Side-chain changes in a minibinder against a YokE-like PH domain

The target is a YokE-like PH domain-containing protein from Bacillota, or possibly one domain of it. Its site comprises two loops and nearby helix and strand residues, which an 86-residue minibinder meets mainly through its β-strands. All structures and binding changes here come from computational modelling rather than measurement.

Target sequence: MEEERLNVYQHVARFKNKYPLTIGWRYRKNASIVEKHLNPGEYVVYAFIAQKNNNPFNIFGSAVVALTNERILIGRKRVVFGYFLDSITPDLFNDLKILGGIIWGKVIIDTVKELVILSDISNDALPEIYSKISDYMMKMKQRFSTSDNCNHSENME

Starting binder: EAREILVNFPDPDSSAVRSLIADLAARVASSSDADAAVTVDEDALRAAGYTLRSLRRYDRNGYYVYNLSIVDDDDDDTFTFAVAKR

In silico complex, binder last:
Amino acid sequence: MEEERLNVYQHVARFKNKYPLTIGWRYRKNASIVEKHLNPGEYVVYAFIAQKNNNPFNIFGSAVVALTNERILIGRKRVVFGYFLDSITPDLFNDLKILGGIIWGKVIIDTVKELVILSDISNDALPEIYSKISDYMMKMKQRFSTSDNCNHSENME
Amino acid sequence: EAREILVNFPDPDSSAVRSLIADLAARVASSSDADAAVTVDEDALRAAGYTLRSLRRYDRNGYYVYNLSIVDDDDDDTFTFAVAKR
């Protein structure tokens, strides 16, 4: 109880300090969108910055990406009014790729509904992000599968 | 005059920030060497409502990457940009 969980912006700040070449803006504003939409009992385990595509036009915009104990959230506050918030639950996840560039690279999250392209990320950060998302999806799929099995077994009793 | 400058701009919401990035790119392009004395106009930046946090040069894949971090004075929000030159 003495150790507080870091909020979304604190995770973003840690990421930014570690990987300063990652491009982005409005970190505090974008982080606040994610923070305000956390469910009761939901908390952030990791967060980073990227330029996120907007389908269907592939228009990119600076966003905060957060891994929570429940899902992946991607938040961006609009300049005038409103916000964008995307959610990737474990059941939607298909695949994960990283693509290194000359200085900046991409993380691509393949989902049932769409391809999520996260760009302008420091090449230095790509292995860490890949490890974090890969481990996260493995654990969440295992937990989801275990919970599902447990529920079915208990219900049949 | 063919120079290889990779400019990685976020989609900035402010004309002042866009002007700062353009000025930085011009200064980097005009540098004859990897001169560490590349600077930005901090007074103009402050007049526009921003504070320079850092301007640092990194060496990556044969490029000099000038990484700029600024803070919005009104809400303490941070912006990070880069101009890369071969």

Initially, the binder's fourth strand pairs with the backbone of target Gly24 and Arg26, while its second and third strands cover target Pro20, Leu21 and Ile102 to Trp104. Mutations always refer to the binder, and each variant is made from the working design, the best so far.

The first variant combines Asp11Asn, Val17Ile and Tyr63Trp. Asp11 lies against target Trp25, Tyr63 against target Ile102 and Ile103, and Val17 has no steady contact. Computed against the starting design, the set is positive for binding and becomes the working design. Asn11 only grazes the target and Ile17 stays clear. Trp63 keeps both isoleucines and may cover them better with its larger ring, though its contribution is not isolated.

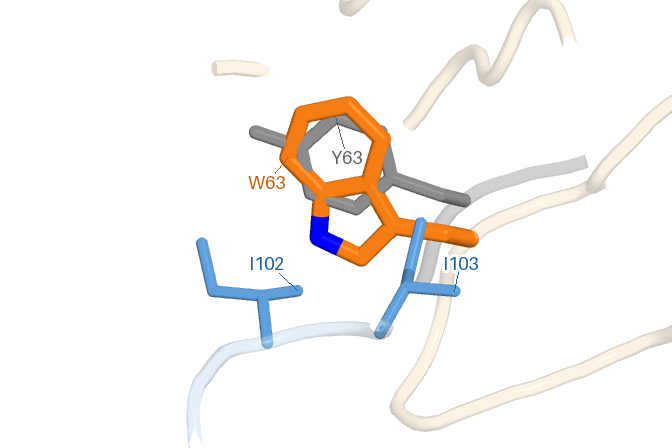
Tyr63Trp beside target Ile102 and Ile103, with the old side chain gray, the new one orange and target residues blue. Throughout, dashed lines are the polar contacts of just the one model drawn; the description keeps to bonds found in a majority of the models.

Val65Ile, Asp75Asn and Ala84Arg follow. Val65 contacts target Ile103, Asp75 forms a salt bridge with target Lys29, and Ala84 brushes target Ile103 and Trp104. Introduced together, they are a predicted setback and are dropped. Ile65 adds target Leu21, Asn75 loses the salt bridge, and Arg84 finds no partner. The pose shifts, gaining other salt bridges but loosening the hold on target Pro20 and Ile102, which may explain the loss.

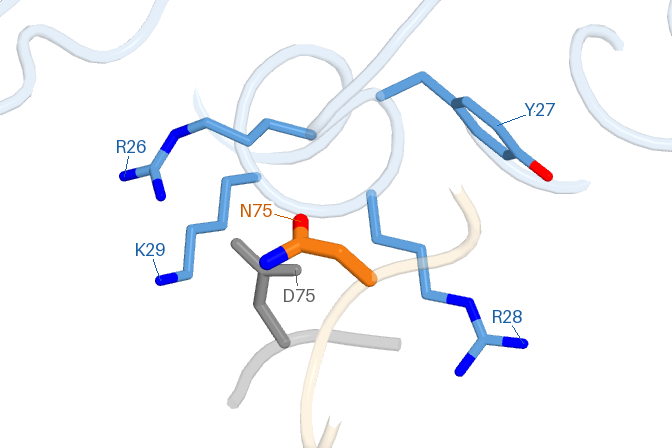
Asp75Asn near target Arg26 to Lys29, with the old binder laid onto the new pose.

The next variant carries Asn8Val, Tyr58Phe and Arg60Glu. Asn8 sits against target Ile23 and Trp104 and hydrogen-bonds to target Asp120. Tyr58 covers target Pro20 and Leu21, and Arg60 pairs with target Asp124. Introducing the mutations decreases predicted affinity, and they are discarded. Phe58 keeps its contacts, but Val8 disengages and Glu60 places negative charge beside target Asp124. Either lost polar interaction could be responsible.

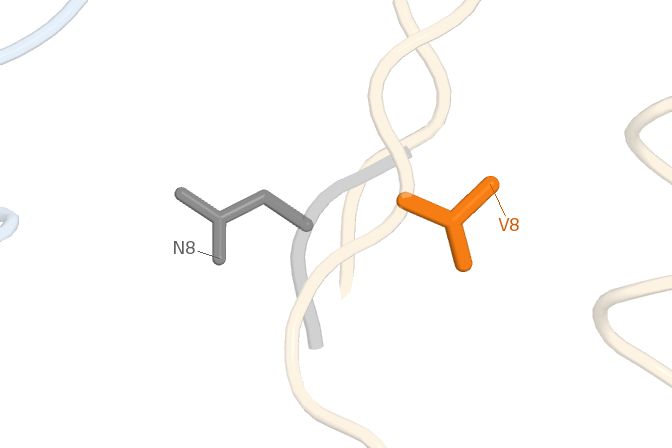
Asn8Val, with the old binder laid onto the new pose and no target residue close enough to draw.

Pro10Gly, Phe79Ala and Ala82Ser alter residues that rest on target Ile23 to Trp25, Trp25 and Trp104, respectively. With these mutations, the complex is expected to form more readily, and all are carried forward. Gly10 leaves the interface, while Ala79 and Ser82 keep their tryptophan neighbours. The contacts do not explain the gain, although less bulk around target Trp25 might ease the fit.

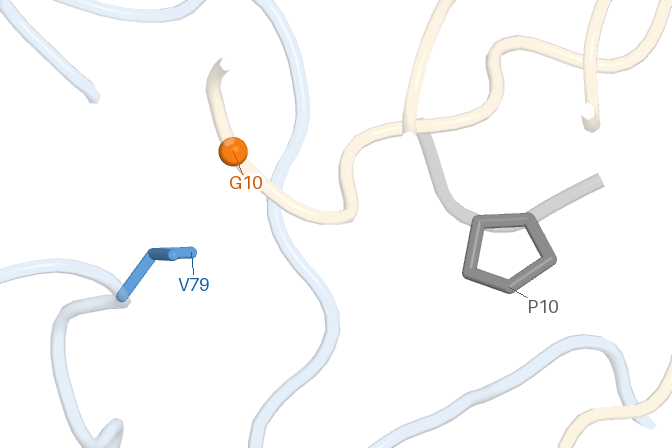
Pro10Gly near target Val79, with the old binder laid onto the new pose.

In the variant with Phe9Tyr, Arg53His and Phe81Tyr, the original Phe9 grazes target Trp25, Phe81 packs against it, and Arg53 lies near the like-charged target Lys16. If the set is applied, predicted binding stays about flat, so the working design stands. His53 withdraws from the lysine without evident net benefit. Both tyrosines behave much like the phenylalanines, suggesting room for a hydroxyl.

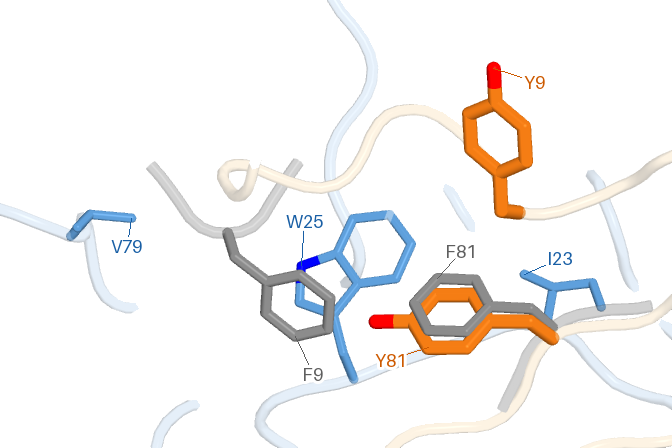
Phe81Tyr and Phe9Tyr near target Ile23, Trp25 and Val79.

Phe81Tyr is then combined with Asn67Gln and Asp76Thr. Asn67 hydrogen-bonds to the backbone of target Pro20 and contacts target Leu21, while Asp76 skims target Arg28. The model suggests a far less potent binder, which is not kept. All three positions retain their contacts, though binder Asp75 loses its salt bridge. The contacts explain little of so large a drop; since Tyr81 was tolerated before, the longer Gln67 or the branched Thr76 is the likelier cause.

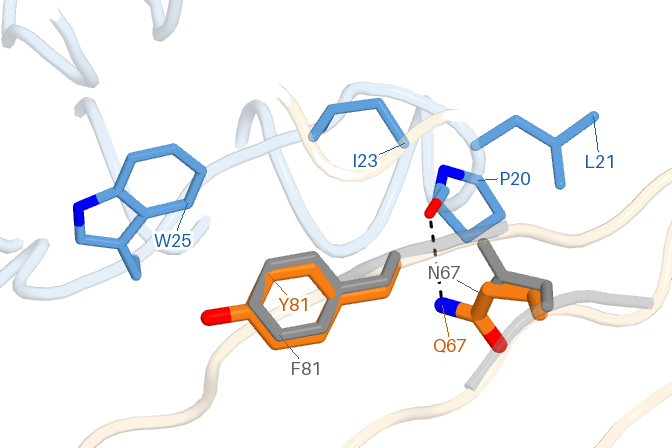
Asn67Gln and Phe81Tyr with target Pro20, Leu21, Ile23 and Trp25.

Ser69Asp, Asp76Gly and Thr78Leu come next. Ser69 has no steady partner, Asp76 skims target Arg28, and Thr78 leans on target Tyr27. Computed against the working design, the outcome is positive for binding, and the mutations are adopted. Asp69 forms a salt bridge with target Lys16, Leu78 packs against both that lysine and Tyr27, and Gly76 remains peripheral. The pair plausibly suits both parts of the lysine, with an acid for its charge and a hydrocarbon for its stem.

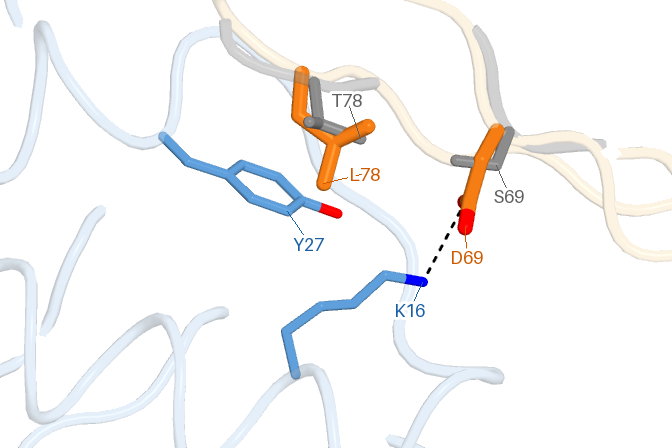
Thr78Leu and Ser69Asp beside target Lys16 and Tyr27.

Another variant joins Leu6Glu, Asn8Val and Asn67Glu. Leu6 contacts target Ile102, and the asparagines hydrogen-bond to target Asp120 and the Pro20 backbone. In the model they are a severe setback and are rejected. No reliable pose emerges. Neither replacement for asparagine can ordinarily donate a side-chain hydrogen bond, and Glu6 would bring charge to a nonpolar patch.

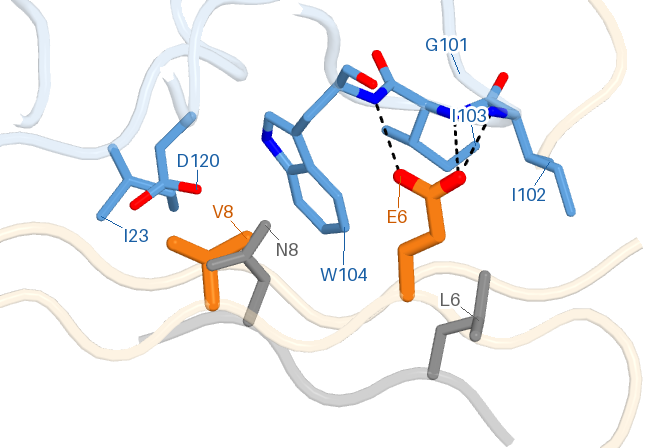
Asn8Val and Leu6Glu near target Ile23, Ile102, Trp104 and Asp120.

Asn8Ile, Arg60Leu and Ser82Phe replace the partners of target Asp120, Asp124 and Trp104, respectively. Introducing them sharply decreases predicted affinity, and the working design is retained. The binder cannot be placed with confidence. Both target acids would lose their polar partners, and Phe82 may crowd the tryptophan.

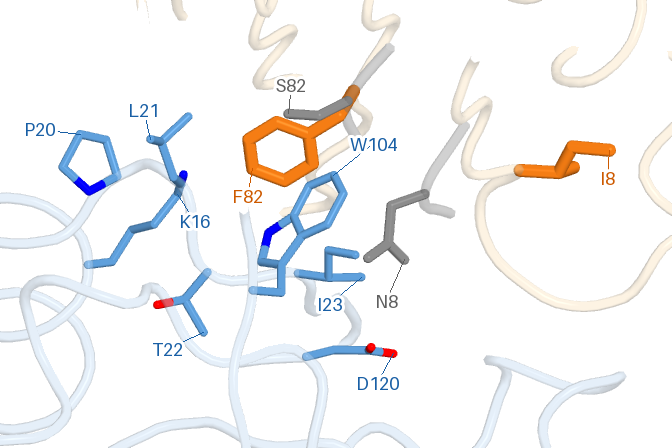
Ser82Phe and Asn8Ile near target Ile23, Trp104 and Asp120.

Asn8Leu is tested with Val65Phe and Ala79Ile. Asn8 bonds to target Asp120, Val65 now contacts target Leu21 and Ile103, and Ala79 meets target Trp25. The resulting complex is expected to form much less readily, and the variant is set aside. Its pose is uncertain, so the cause can only be inferred: a lost hydrogen bond, or too much bulk at positions 65 and 79.

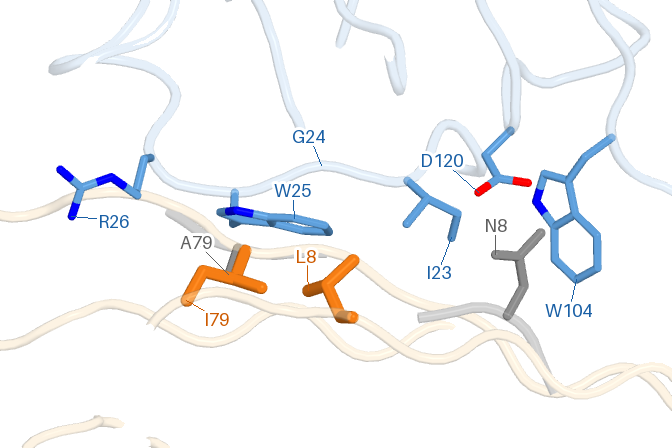
Asn8Leu and Ala79Ile near target Ile23, Trp25, Trp104 and Asp120, with the variant laid onto the earlier design's pose.

Asn8Asp and Val65Leu revisit two of those sites, joined by Asp69Tyr at the salt bridge to target Lys16. Predicted binding goes down steeply, and none is kept. Again no dependable pose results. Asp8 preserves asparagine's shape but would face a like charge in target Asp120, while Tyr69 gives up the charge pairing.

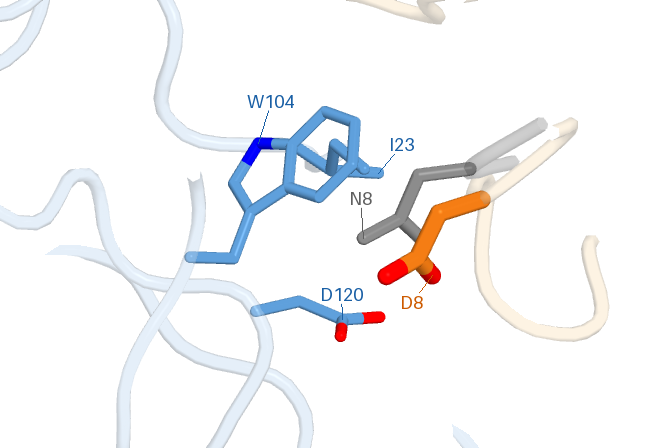
Asn8Asp beside target Ile23, Trp104 and Asp120.

Tyr58Phe, Gly76Asp and Phe81Tyr change residues next to target Pro20 and Leu21, Arg28, and Trp25, respectively. The variant is predicted to be about equally potent, leaving the working design in place. Each position keeps its contacts, although binder Val65 slips off target Leu21. The rings at 58 and 81 apparently serve with or without a hydroxyl, and Gly76 seems unlikely to account for the earlier gain.

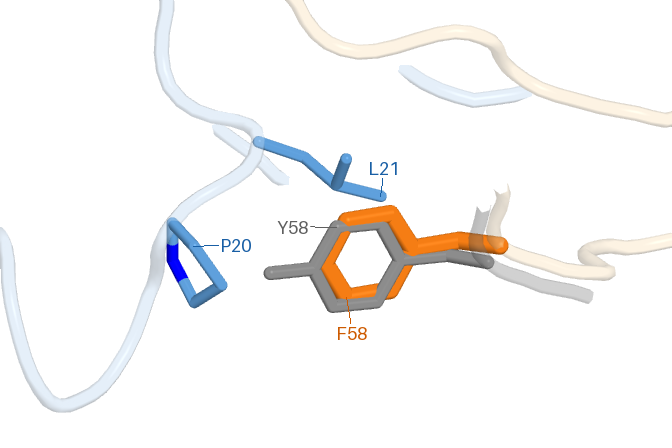
Tyr58Phe against target Pro20 and Leu21.

Arg60Lys, Asp72Ser and Asp75Lys affect charged positions. Arg60 contacts target Leu21 and pairs with target Asp124, Asp72 lies at the fringe of target Lys29, and Asp75 pairs with that lysine. The computed outcome is strongly negative for binding, and the set is discarded. No trustworthy pose is found. Removing two acids and adding a lysine near target Lys29 probably causes repulsion, so Lys60 cannot be judged separately.

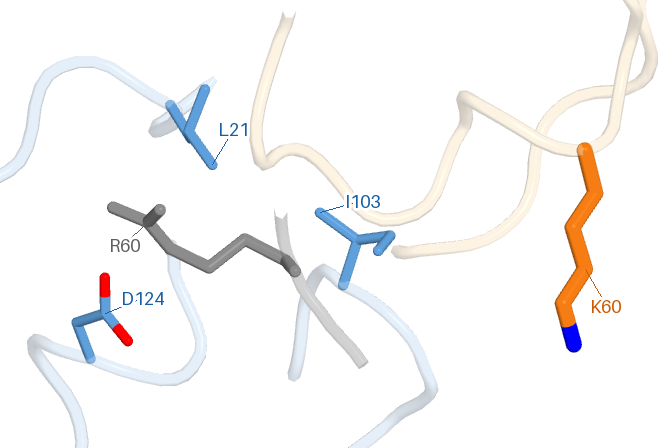
Arg60Lys near target Leu21, Ile103 and Asp124, with the variant laid onto the earlier design's pose.

Leu6His, Asp77Glu and Leu78Val are made together. Leu6 contacts target Ile102, and Leu78 target Lys16 and Tyr27. Asp77 hydrogen-bonds to the backbone of target Tyr27 to Lys29 and forms a salt bridge with Lys29. The mutations are a large predicted setback and are dropped. His6 moves to target Trp104, and Glu77 keeps the backbone bonds but not the salt bridge. Val78 loses target Lys16 and its backbone bond to target Arg26. Side-chain length seems to matter along this strand.

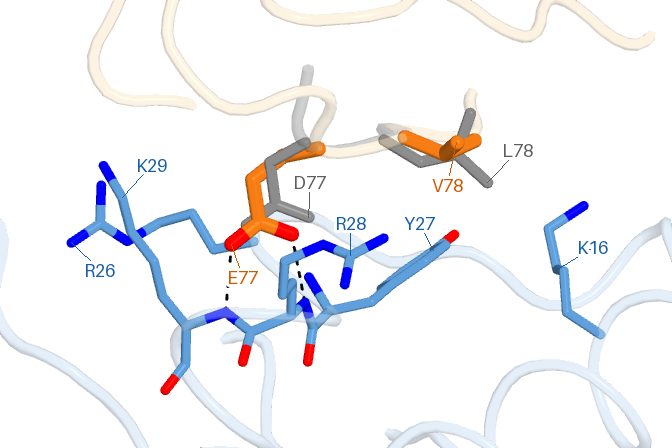
Asp77Glu and Leu78Val with target Lys16 and Arg26 to Lys29.

Phe9Tyr, Leu78Ile and Phe81Arg alter the leucine against target Lys16 and Tyr27 and two rings near target Trp25. Introducing them greatly decreases predicted affinity, and they are not adopted. Tyr9 leaves the interface, Ile78 misses target Lys16, and binder Thr80 loses its hydrogen bond to target Tyr27. Arg81 trades tryptophan packing for a bond to the target Gly24 backbone. As Tyr9 was tolerated earlier, the lost packing at 78 and 81 is the likelier cause.

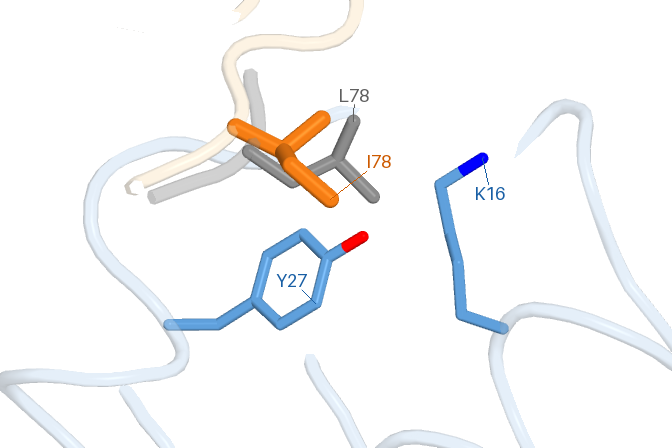
Leu78Ile beside target Lys16 and Tyr27.

Trp63Phe, Asp75Ser and Leu78Arg replace partners of target Ile102 and Ile103, Lys29, and Lys16 and Tyr27, respectively. The complex is expected to form less readily, so the working design stays. Phe63 keeps both isoleucines, but Ser75 forfeits the salt bridge, Arg78 misses target Lys16, and binder Phe81 leaves target Trp25. A more positive strand probably suits this basic surface poorly.

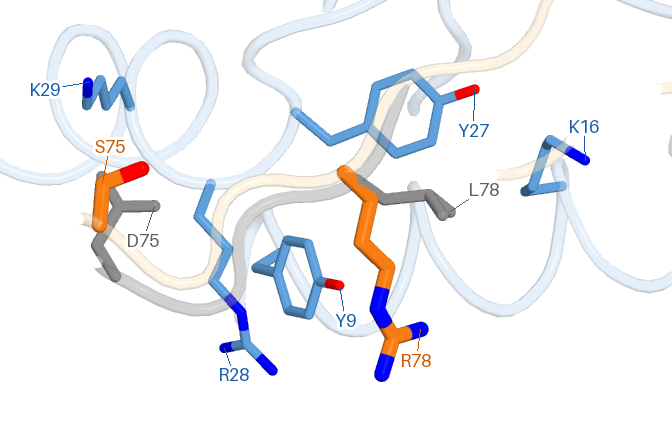
Leu78Arg and Asp75Ser near target Tyr9, Lys16 and Tyr27 to Lys29.

The best design overall carries Pro10Gly, Asp11Asn, Val17Ile, Tyr63Trp, Ser69Asp, Asp76Gly, Thr78Leu, Phe79Ala and Ala82Ser. It is predicted to bind far better than the starting design, with a confidently modelled interface.

Final binder: EAREILVNFGNPDSSAIRSLIADLAARVASSSDADAAVTVDEDALRAAGYTLRSLRRYDRNGWYVYNLDIVDDDDGDLATFSVAKR

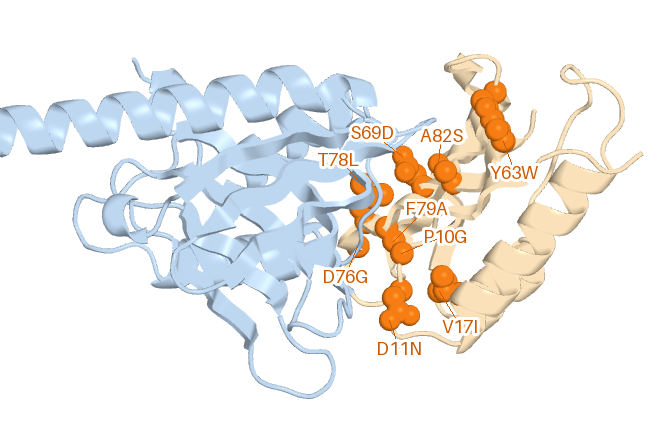
The final complex, with the target pale blue, the binder pale orange and side chains that differ from the start as orange spheres.

The predictions favor a binder that pairs a strand with target Gly24 and Arg26 and matches the surrounding charges: aspartates at binder positions 69, 75 and 77 for target Lys16 and Lys29, and Arg60 for target Asp124. Binder Asn8 and Asn67 supply short hydrogen-bond donors for target Asp120 and the Pro20 backbone, and every variant replacing either fares worse. For packing, the preference is Leu78 against target Lys16 and Tyr27, Leu6, Trp63 and Val65 around target Ile102 and Ile103, and phenylalanine or tyrosine at 58 and 81. Small residues suffice at 79 and 82. Because mutations were always made in groups, these assignments remain inferences. They argue against like charges facing each other, hydrophobic or acidic residues at 8, added bulk at 65, and valine, isoleucine or arginine at 78.